Interviewer: What is the starting design, and how does it sit on its target?

The target is a 2'-5' RNA ligase from Actinomycetes, possibly one domain of it: MTMDIGVAIPVPSPWGDELRHARLGFGDEQARAIPTHITLVPPFTMPRAARGEVADHLAAAAAATRPFTVELRGTATFRPVSPVVFTPLVRGIAECEQLERRVHAGPLAIELQFPYHPHVTVAHNVPDEALDRAMAELEGLRATFTVDHFTRYVSGPDGVWRPLDSWELGTGACRTL

The starting design is a 69-residue minibinder: MEKVELFNLKTKESWFYDFYDMRYLAMMYAKKPGLKFGNYRVRLKDEKGKTYKELNFDEYIEWYKERRR

Modelled complex:
Amino acid sequence: MTMDIGVAIPVPSPWGDELRHARLGFGDEQARAIPTHITLVPPFTMPRAARGEVADHLAAAAAATRPFTVELRGTATFRPVSPVVFTPLVRGIAECEQLERRVHAGPLAIELQFPYHPHVTVAHNVPDEALDRAMAELEGLRATFTVDHFTRYVSGPDGVWRPLDSWELGTGACRTL
Amino acid sequence: MEKVELFNLKTKESWFYDFYDMRYLAMMYAKKPGLKFGNYRVRLKDEKGKTYKELNFDEYIEWYKERRR
């Protein structure tokens, strides 16, 4: 028995909802299945029996990390290598990298396809014209928020990523969702 | 702010990145089988937009590794 999980920082309201809505408007239907987020651990498959060990690990990582500020500003792209538009962090990069290093350890020390790069995707795998629209329409984006928790998501048979549990930064306190 | 231009020698198309994004993009390229970026040049730009160094992708990766030291 396995489960597909991911670990991410949710982007809070109002920006999470606004960016999800924008992403749908660019034709990226994945926004129906994936909440707006900053990735810590990309999707991977794990044994269900490991759920508790992973939760203990995540609690420890959260307890070791103080809440921090993230600021998102404007748009960028990984074209032509990847058909994606994202909003970059202008504040909180080092803190996200530190948190990712703690999370990406122990039972979660999976081999990454790429080095860690914190960002928020706002359009992916849509035509270049739509990617250009995303670049232009969100060029003025400015979002600032406190990161005070992260969330483990699970993907079901419908492909929708749902929050399973979250951990408070600073304390490691867990909340089952 | 220093920028990085990825220039296609055949199509003359350009893409622009900051250094943080370019390092991730370069690693994506290096890990994707079948991608052929031999027609591309990595142009490092100063704050005024002038190219002060031009590298192919393999040279850029080596340059970046040395800079990390």
């Amino acid at each position: 028995m396995t489960m597909d999980i991911g670990v991410a920082i949710p982007v809070p309201s109002p920006w999470g909802d606004e960016l999800r809505h924008a992403r749908l408007g660019f034709g990226d239907e994945q926004a129906r299945a994936i909440p707006t987020h900053i990735t810590l651990v990309p999707p991977f498959t794990m044994p269900r029996a490991a759920r508790g060990e992973v939760a203990d690990h995540l609690a420890a990582a959260a307890a070791a990390t103080r809440p921090f500020t993230v600021e998102l500003r404007g748009t960028a792209t990984f074209r032509p290598v990847s058909p994606v538009v994202f909003t970059p962090l202008v504040r909180g990069i080092a803190e996200c990298e530190q948190l990712e290093r703690r999370v990406h350890a122990g039972p979660l020390a999976i081999e990454l396809q790429f080095p860690y790069h914190p960002h928020v995707t706002v359009a992916h795998n849509v035509p270049d014209e739509a990617l250009d629209r995303a670049m232009a329409e969100l060029e003025g984006l400015r979002a600032t928020f406190t990161v005070d928790h992260f969330t483990r998501y699970v993907s079901g048979p419908d492909g929708v990523w749902r929050p399973l549990d979250s951990w408070e930064l600073g304390t490691g306190a867990c909340r089952t969702l | 702010m220093e920028k990085v231009e990825l220039f296609n020698l055949k199509t003359k198309e350009s893409w622009f990145y900051d250094f943080y994004d370019m390092r991730y993009l370069a690693m994506m390229y290096a890990k994707k089988p079948g991608l052929k970026f031999g027609n591309y040049r990595v142009r490092l730009k100063d704050e005024k937009g002038k190219t002060y160094k031009e590298l192919n992708f393999d040279e850029y990766i080596e340059w970046y590794k040395e800079r990390r030291r």

Designer: Its first helix lies across two target loops, one carrying Phe78, Pro80 and Val81, the other Phe114, Pro115 and His117. The binder's Tyr20 and Asp21 hydrogen-bond to the target's Glu97 and His117, respectively, while binder strands gather around Pro80. All structures here are computer models, and binding effects are predicted by evaluating their interfaces, not measured.

Interviewer: What happens on swapping the binder's tyrosine 24 to histidine and methionine 27 to glutamine?

Designer: That candidate is a far poorer predicted binder. In the parent sequence, Tyr24 nestles among the target's Phe78, Phe114, Pro115 and His117, and Met27 touches Pro115. Both replacements are more polar, but no reliable pose emerges to show what either does.

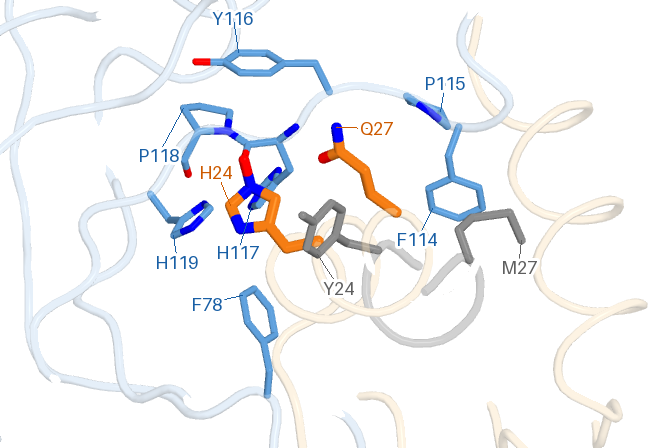
Tyrosine 24 to histidine and methionine 27 to glutamine near target Phe78, Phe114, Pro115 and His117, with old side chains gray, new ones orange and target residues blue. Only one of the repeated predictions is pictured each time, with dashes for its possible hydrogen bonds; the text goes by what most predictions agree on, which may be fewer bonds.

Interviewer: How about tyrosine 20 to histidine, tyrosine 24 to phenylalanine and methionine 27 to isoleucine?

Designer: This is a much poorer predicted binder, with no settled placement. Tyr20 rests against the target's Ile93, His117 and Pro118 while bonding to Glu97. A shorter histidine may not span that site, though the accompanying helix swaps could also matter.

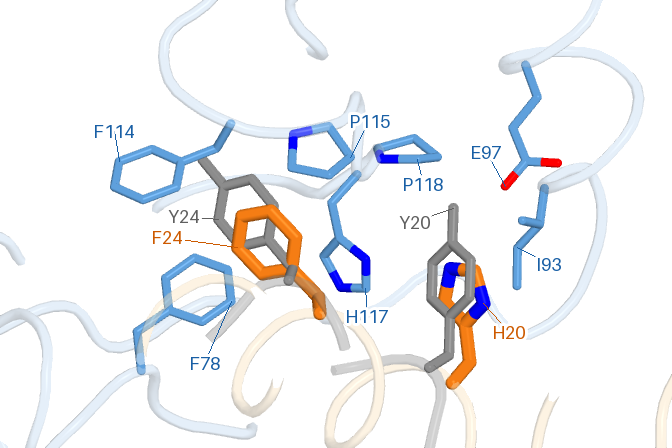
Tyrosine 20 to histidine and tyrosine 24 to phenylalanine near target Phe78, Glu97 and His117.

Interviewer: And leucine 6 to proline with tyrosine 20 to phenylalanine?

Designer: The pair makes a far poorer predicted binder, whose position is uncertain. Phenylalanine lacks the hydroxyl suited to the target's Glu97. Leu6 touches target Pro80 from the first strand, where proline could disrupt backbone hydrogen bonding. Either might be responsible.

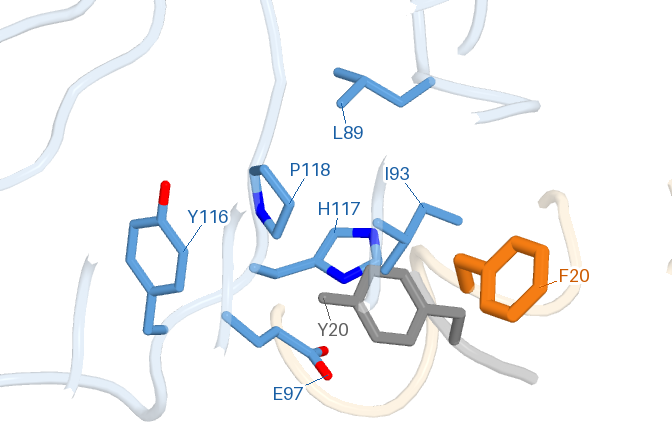
Tyrosine 20 to phenylalanine near target Ile93, Glu97 and Pro118.

Interviewer: What about methionine 27 to isoleucine and methionine 28 to tyrosine?

Designer: The result is a much poorer predicted binder. Flexible Met28 fits against the target's Phe78, Ser82 and Phe114. A rigid ring might crowd them, and branched isoleucine may suit the helix less well, but the model cannot place this candidate reliably.

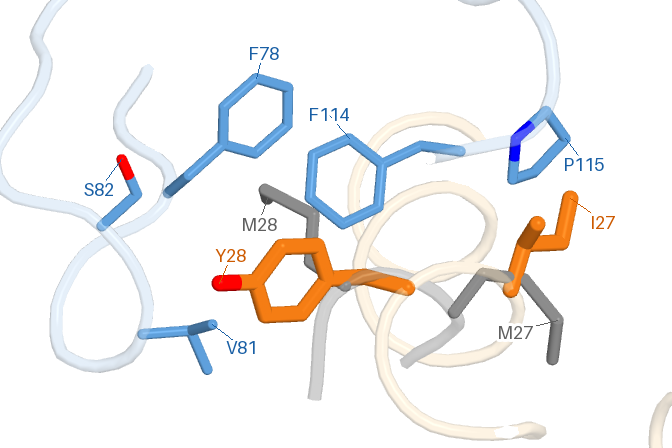
Methionine 27 to isoleucine and methionine 28 to tyrosine, overlaid on the parent's pose near target Phe78, Ser82 and Phe114.

Interviewer: Suppose we swap leucine 25 to valine and methionine 27 to glutamine?

Designer: That is a better predicted binder, and it becomes the parent sequence. Val25 keeps leucine's contacts with the target's Phe78 and Val81, and Gln27 still touches Pro115. A smaller hydrophobic side chain may let the helix sit more comfortably, although the unchanged contacts do not explain the gain.

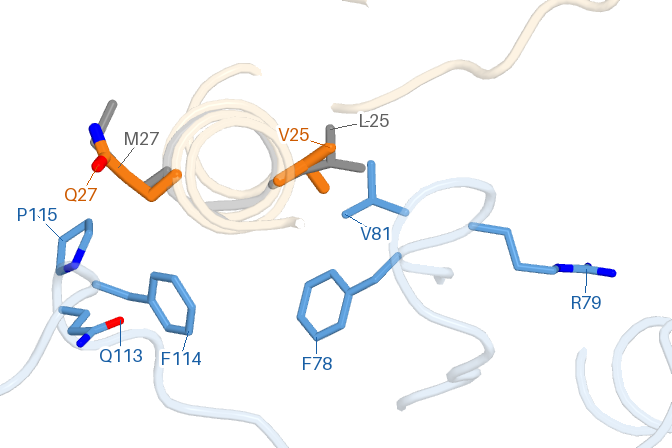
Leucine 25 to valine and methionine 27 to glutamine near target Phe78, Val81 and Pro115.

Interviewer: From there, what about tyrosine 17 to serine, aspartate 21 to asparagine and arginine 23 to methionine?

Designer: Those swaps give a far poorer predicted binder. Tyr17, on the second strand, hydrogen-bonds to the backbone of target Arg79, and short serine loses that link, plausibly part of the cost. Asn21 keeps the His117 bond and touches target Phe86, but lacks aspartate's charge. Position 23 has no steady contact either way, and the binder's Met28 loses target Ser82.

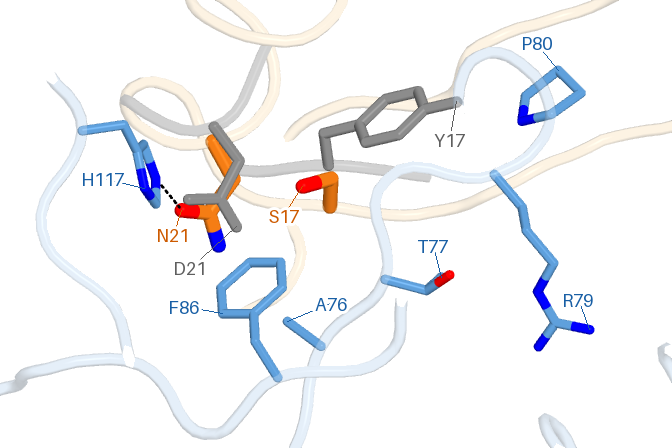
Tyrosine 17 to serine and aspartate 21 to asparagine near target Arg79, Phe86 and His117.

Interviewer: And arginine 23 to alanine, tyrosine 24 to glutamate and lysine 32 to glutamate?

Designer: This candidate is a much poorer predicted binder, without a dependable pose. Glu24 would bring a charge among the target's aromatic rings. Glu32 cannot donate a side-chain hydrogen bond, as the loop lysine presumably does to the backbone of target Val81.

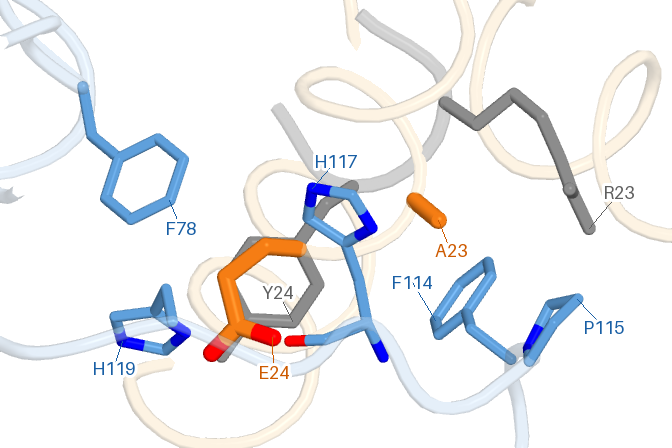
Arginine 23 to alanine and tyrosine 24 to glutamate near target Phe78, Phe114 and His117.

Interviewer: What does tyrosine 24 to histidine do alongside tyrosine 29 to alanine?

Designer: It is a comparable predicted binder, so the parent sequence stays. His24 keeps the target's Phe78 and His117 while losing Phe114, and Ala29 still touches Val81. Neither tyrosine appears essential in this setting, though opposing effects could cancel.

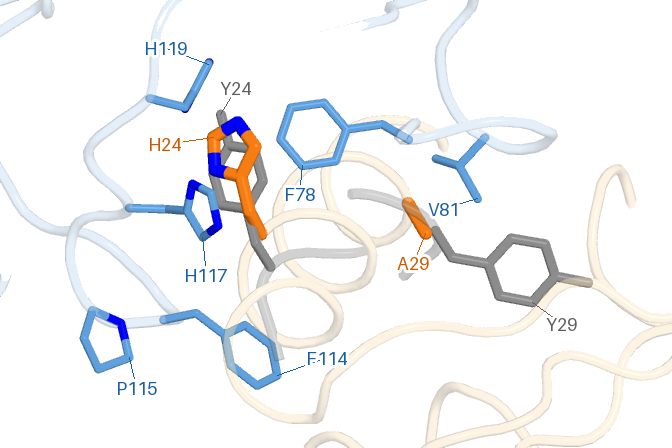
Tyrosine 24 to histidine and tyrosine 29 to alanine near target Phe78, Val81 and His117.

Interviewer: How about tyrosine 24 to threonine and valine 25 to tryptophan?

Designer: We get a far poorer predicted binder. Thr24 retains the target's Phe78 and His117 but loses Phe114. Trp25 keeps valine's contacts and adds a hydrogen bond to the Phe78 backbone. The binder's Arg23 gains a salt bridge to target Glu97 and a backbone bond to Tyr116, while its Tyr29 leaves Val81. The added bonds may not compensate for a missing ring at 24 or extra bulk at 25.

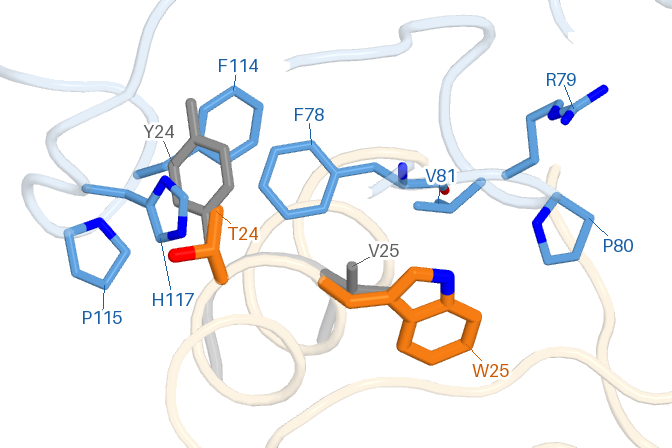
Tyrosine 24 to threonine and valine 25 to tryptophan near target Phe78, Val81 and His117.

Interviewer: What of tyrosine 17 to serine, arginine 23 to phenylalanine and tyrosine 29 to aspartate?

Designer: That is a much poorer predicted binder, and its placement is unresolved. Serine is probably again too short for the target's Arg79 backbone, while Asp29 would put a charge beside its hydrophobic Val81.

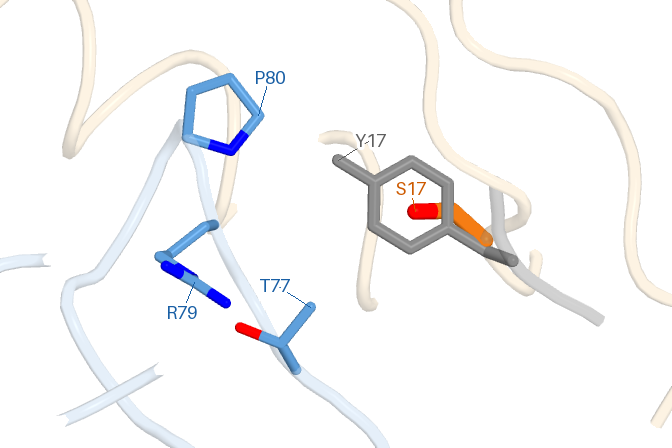
Tyrosine 17 to serine, overlaid on the parent's pose near target Thr77, Arg79 and Pro80.

Interviewer: And valine 25 to glutamine, methionine 28 to tyrosine and aspartate 58 to glutamate?

Designer: Together they make a far poorer predicted binder, with no trustworthy pose. Val25 and Met28 both touch the target's Phe78, so added polarity and bulk could spoil that fit. Asp58, on the second helix, has no steady contact to lose.

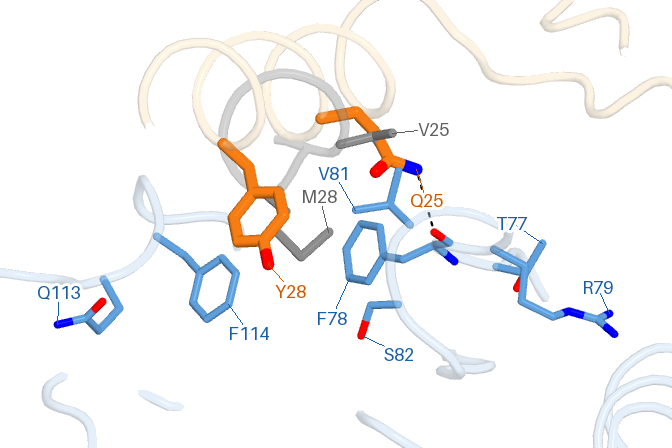
Valine 25 to glutamine and methionine 28 to tyrosine near target Phe78, Val81 and Ser82.

Interviewer: What about tyrosine 17 to glutamate, tyrosine 24 to phenylalanine and glutamine 27 to glutamate?

Designer: It is a much poorer predicted binder that finds no clear orientation. Glutamate cannot replace Tyr17 as a hydrogen-bond donor, Phe24 removes a polar group near target His117, and Glu27 adds charge by Pro115. Their effects cannot be separated.

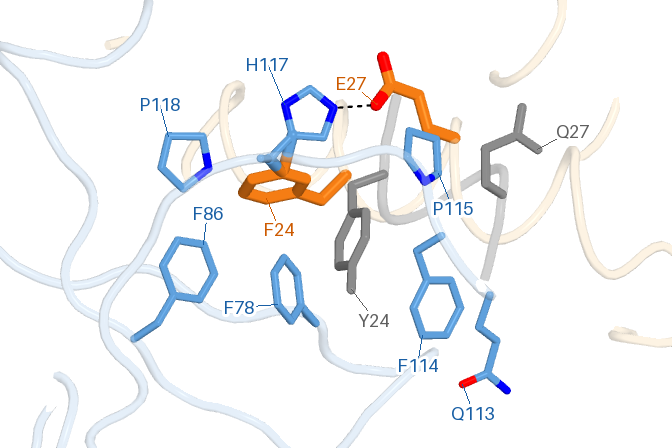
Tyrosine 24 to phenylalanine and glutamine 27 to glutamate near target Phe78, Pro115 and His117.

Interviewer: And tryptophan 15 to methionine, lysine 32 to valine and tyrosine 40 to serine?

Designer: The candidate is a far poorer predicted binder, with uncertain docking. Trp15, on the second strand, covers the target's Thr77, Arg79 and Pro80, probably more than methionine can. The other swaps remove the lysine that bonds to target Val81 and a tyrosine that grazes Pro80.

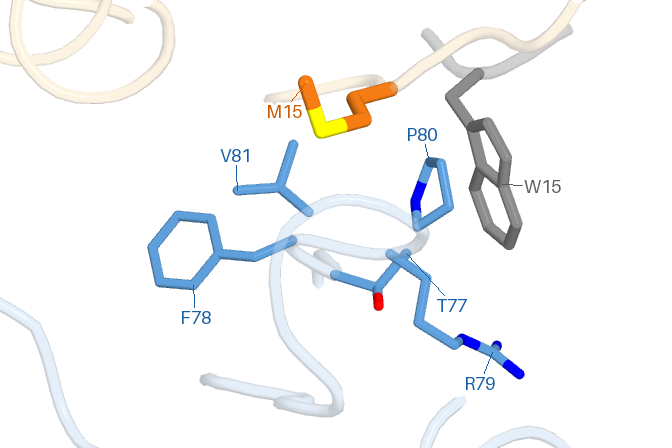
Tryptophan 15 to methionine near target Thr77, Arg79 and Pro80.

Interviewer: How about lysine 12 to glycine, tryptophan 15 to tyrosine and aspartate 21 to serine?

Designer: This combination is a much poorer predicted binder, lacking a convincing pose. Lys12 has no steady target contact. Tyr15 offers a smaller ring to the target's Pro80, and Ser21 may fall short of His117.

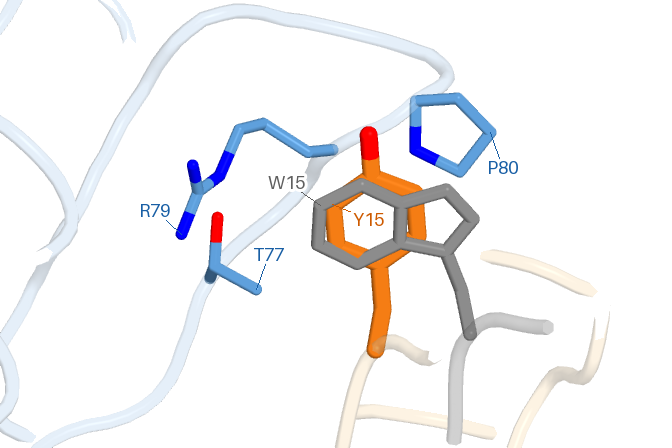
Tryptophan 15 to tyrosine near target Thr77, Arg79 and Pro80.

Interviewer: What about tyrosine 20 to aspartate, tyrosine 29 to glutamine and tyrosine 40 to lysine?

Designer: Those yield a far poorer predicted binder that the model cannot seat reliably. Asp20 gives up the ring against target Ile93 and Pro118 and could repel Glu97. The other swaps remove rings beside the target's Val81 and Pro80.

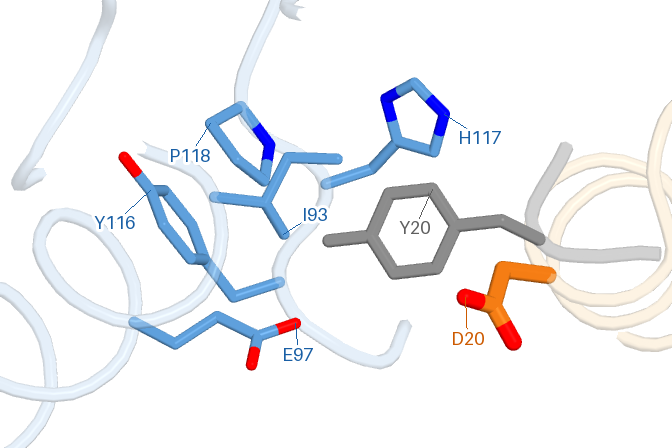
Tyrosine 20 to aspartate, overlaid on the parent's pose near target Ile93, Glu97 and Pro118.

Interviewer: And lysine 12 to glycine, methionine 22 to phenylalanine and tyrosine 24 to histidine?

Designer: This is a better predicted binder, and all three swaps enter the parent sequence. Positions 12 and 22 make no steady target contact before or after. His24 keeps the target's Phe78 and His117, trading Phe114 for His119. The binder's Arg23, Ala26 and Phe37 gain target Pro115, Phe114 and Pro80, respectively, while Gln27 loses Pro115, Met28 loses Phe114 and Tyr29 loses Val81. This suggests the helix settles differently, but no single swap earns the credit.

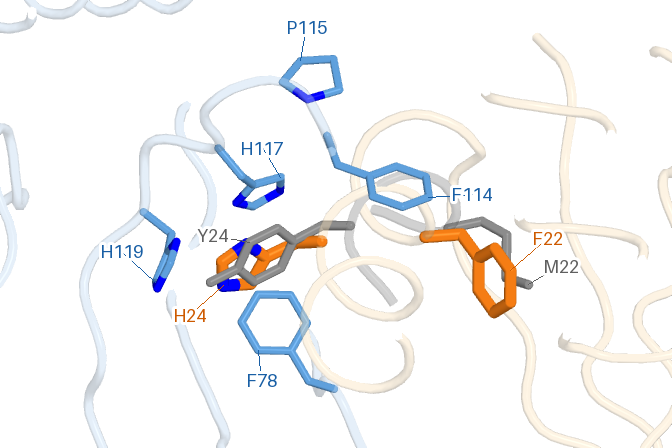
Methionine 22 to phenylalanine and tyrosine 24 to histidine, with target Phe78, His117 and His119.

Interviewer: What about aspartate 21 to glutamine, phenylalanine 37 to tyrosine and isoleucine 61 to tryptophan?

Designer: That makes a much poorer predicted binder, with no well-defined pose. Asp21 fits against the target's Phe86 and His117, loop residue Phe37 against Pro80 and Val81, and second-helix Ile61 against Phe114. Every replacement is larger, so crowding is plausible.

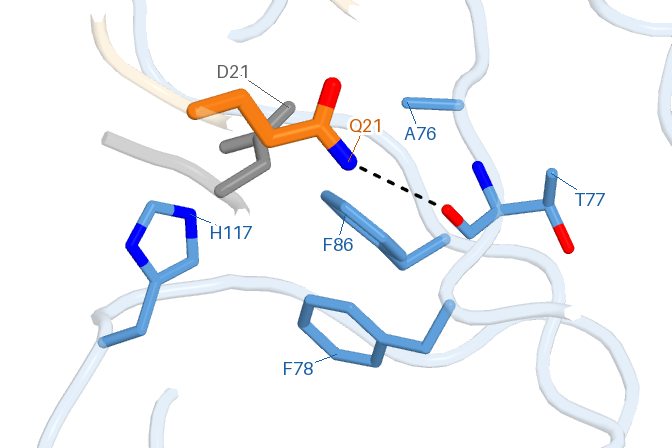
Aspartate 21 to glutamine near target Phe78, Phe86 and His117.

Interviewer: Which design comes out best overall?

Designer: The one carrying Gly12, Phe22, His24, Val25 and Gln27. It is a far better predicted binder than the start, with a confidently modelled interface.

Its sequence is: MEKVELFNLKTGESWFYDFYDFRHVAQMYAKKPGLKFGNYRVRLKDEKGKTYKELNFDEYIEWYKERRR

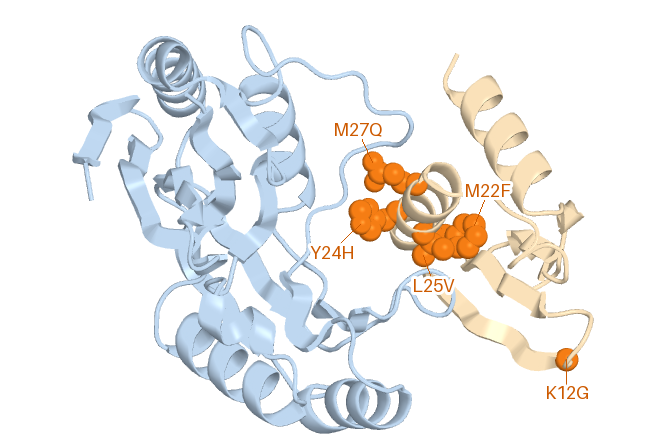
The final complex, with the target pale blue, the binder pale orange and side chains that differ from the start as orange spheres.

Interviewer: So what does this target want from a binder?

Designer: The predictions favor a broad ring at binder position 15 over the target's Pro80, and tyrosines at 17 and 20 for bonds to its Arg79 backbone and Glu97. They favor Asp21 by target His117, compact hydrophobic Val25 and flexible Met28 against Phe78, and Phe37 by Pro80 and Val81. The binder's Ala26, Gln27, Ile61 and Tyr64 surround target Phe114.

A ring with a polar group, histidine or tyrosine, suits binder position 24, but context matters: His24 and Gln27 fare poorly in the starting sequence, yet both appear in the best design. Since swaps always come in groups, these preferences are inferences. The predictions argue against shrinking binder positions 15, 17 or 20, adding bulk at 25 or 28, and putting negative charge against the target's hydrophobic loop residues.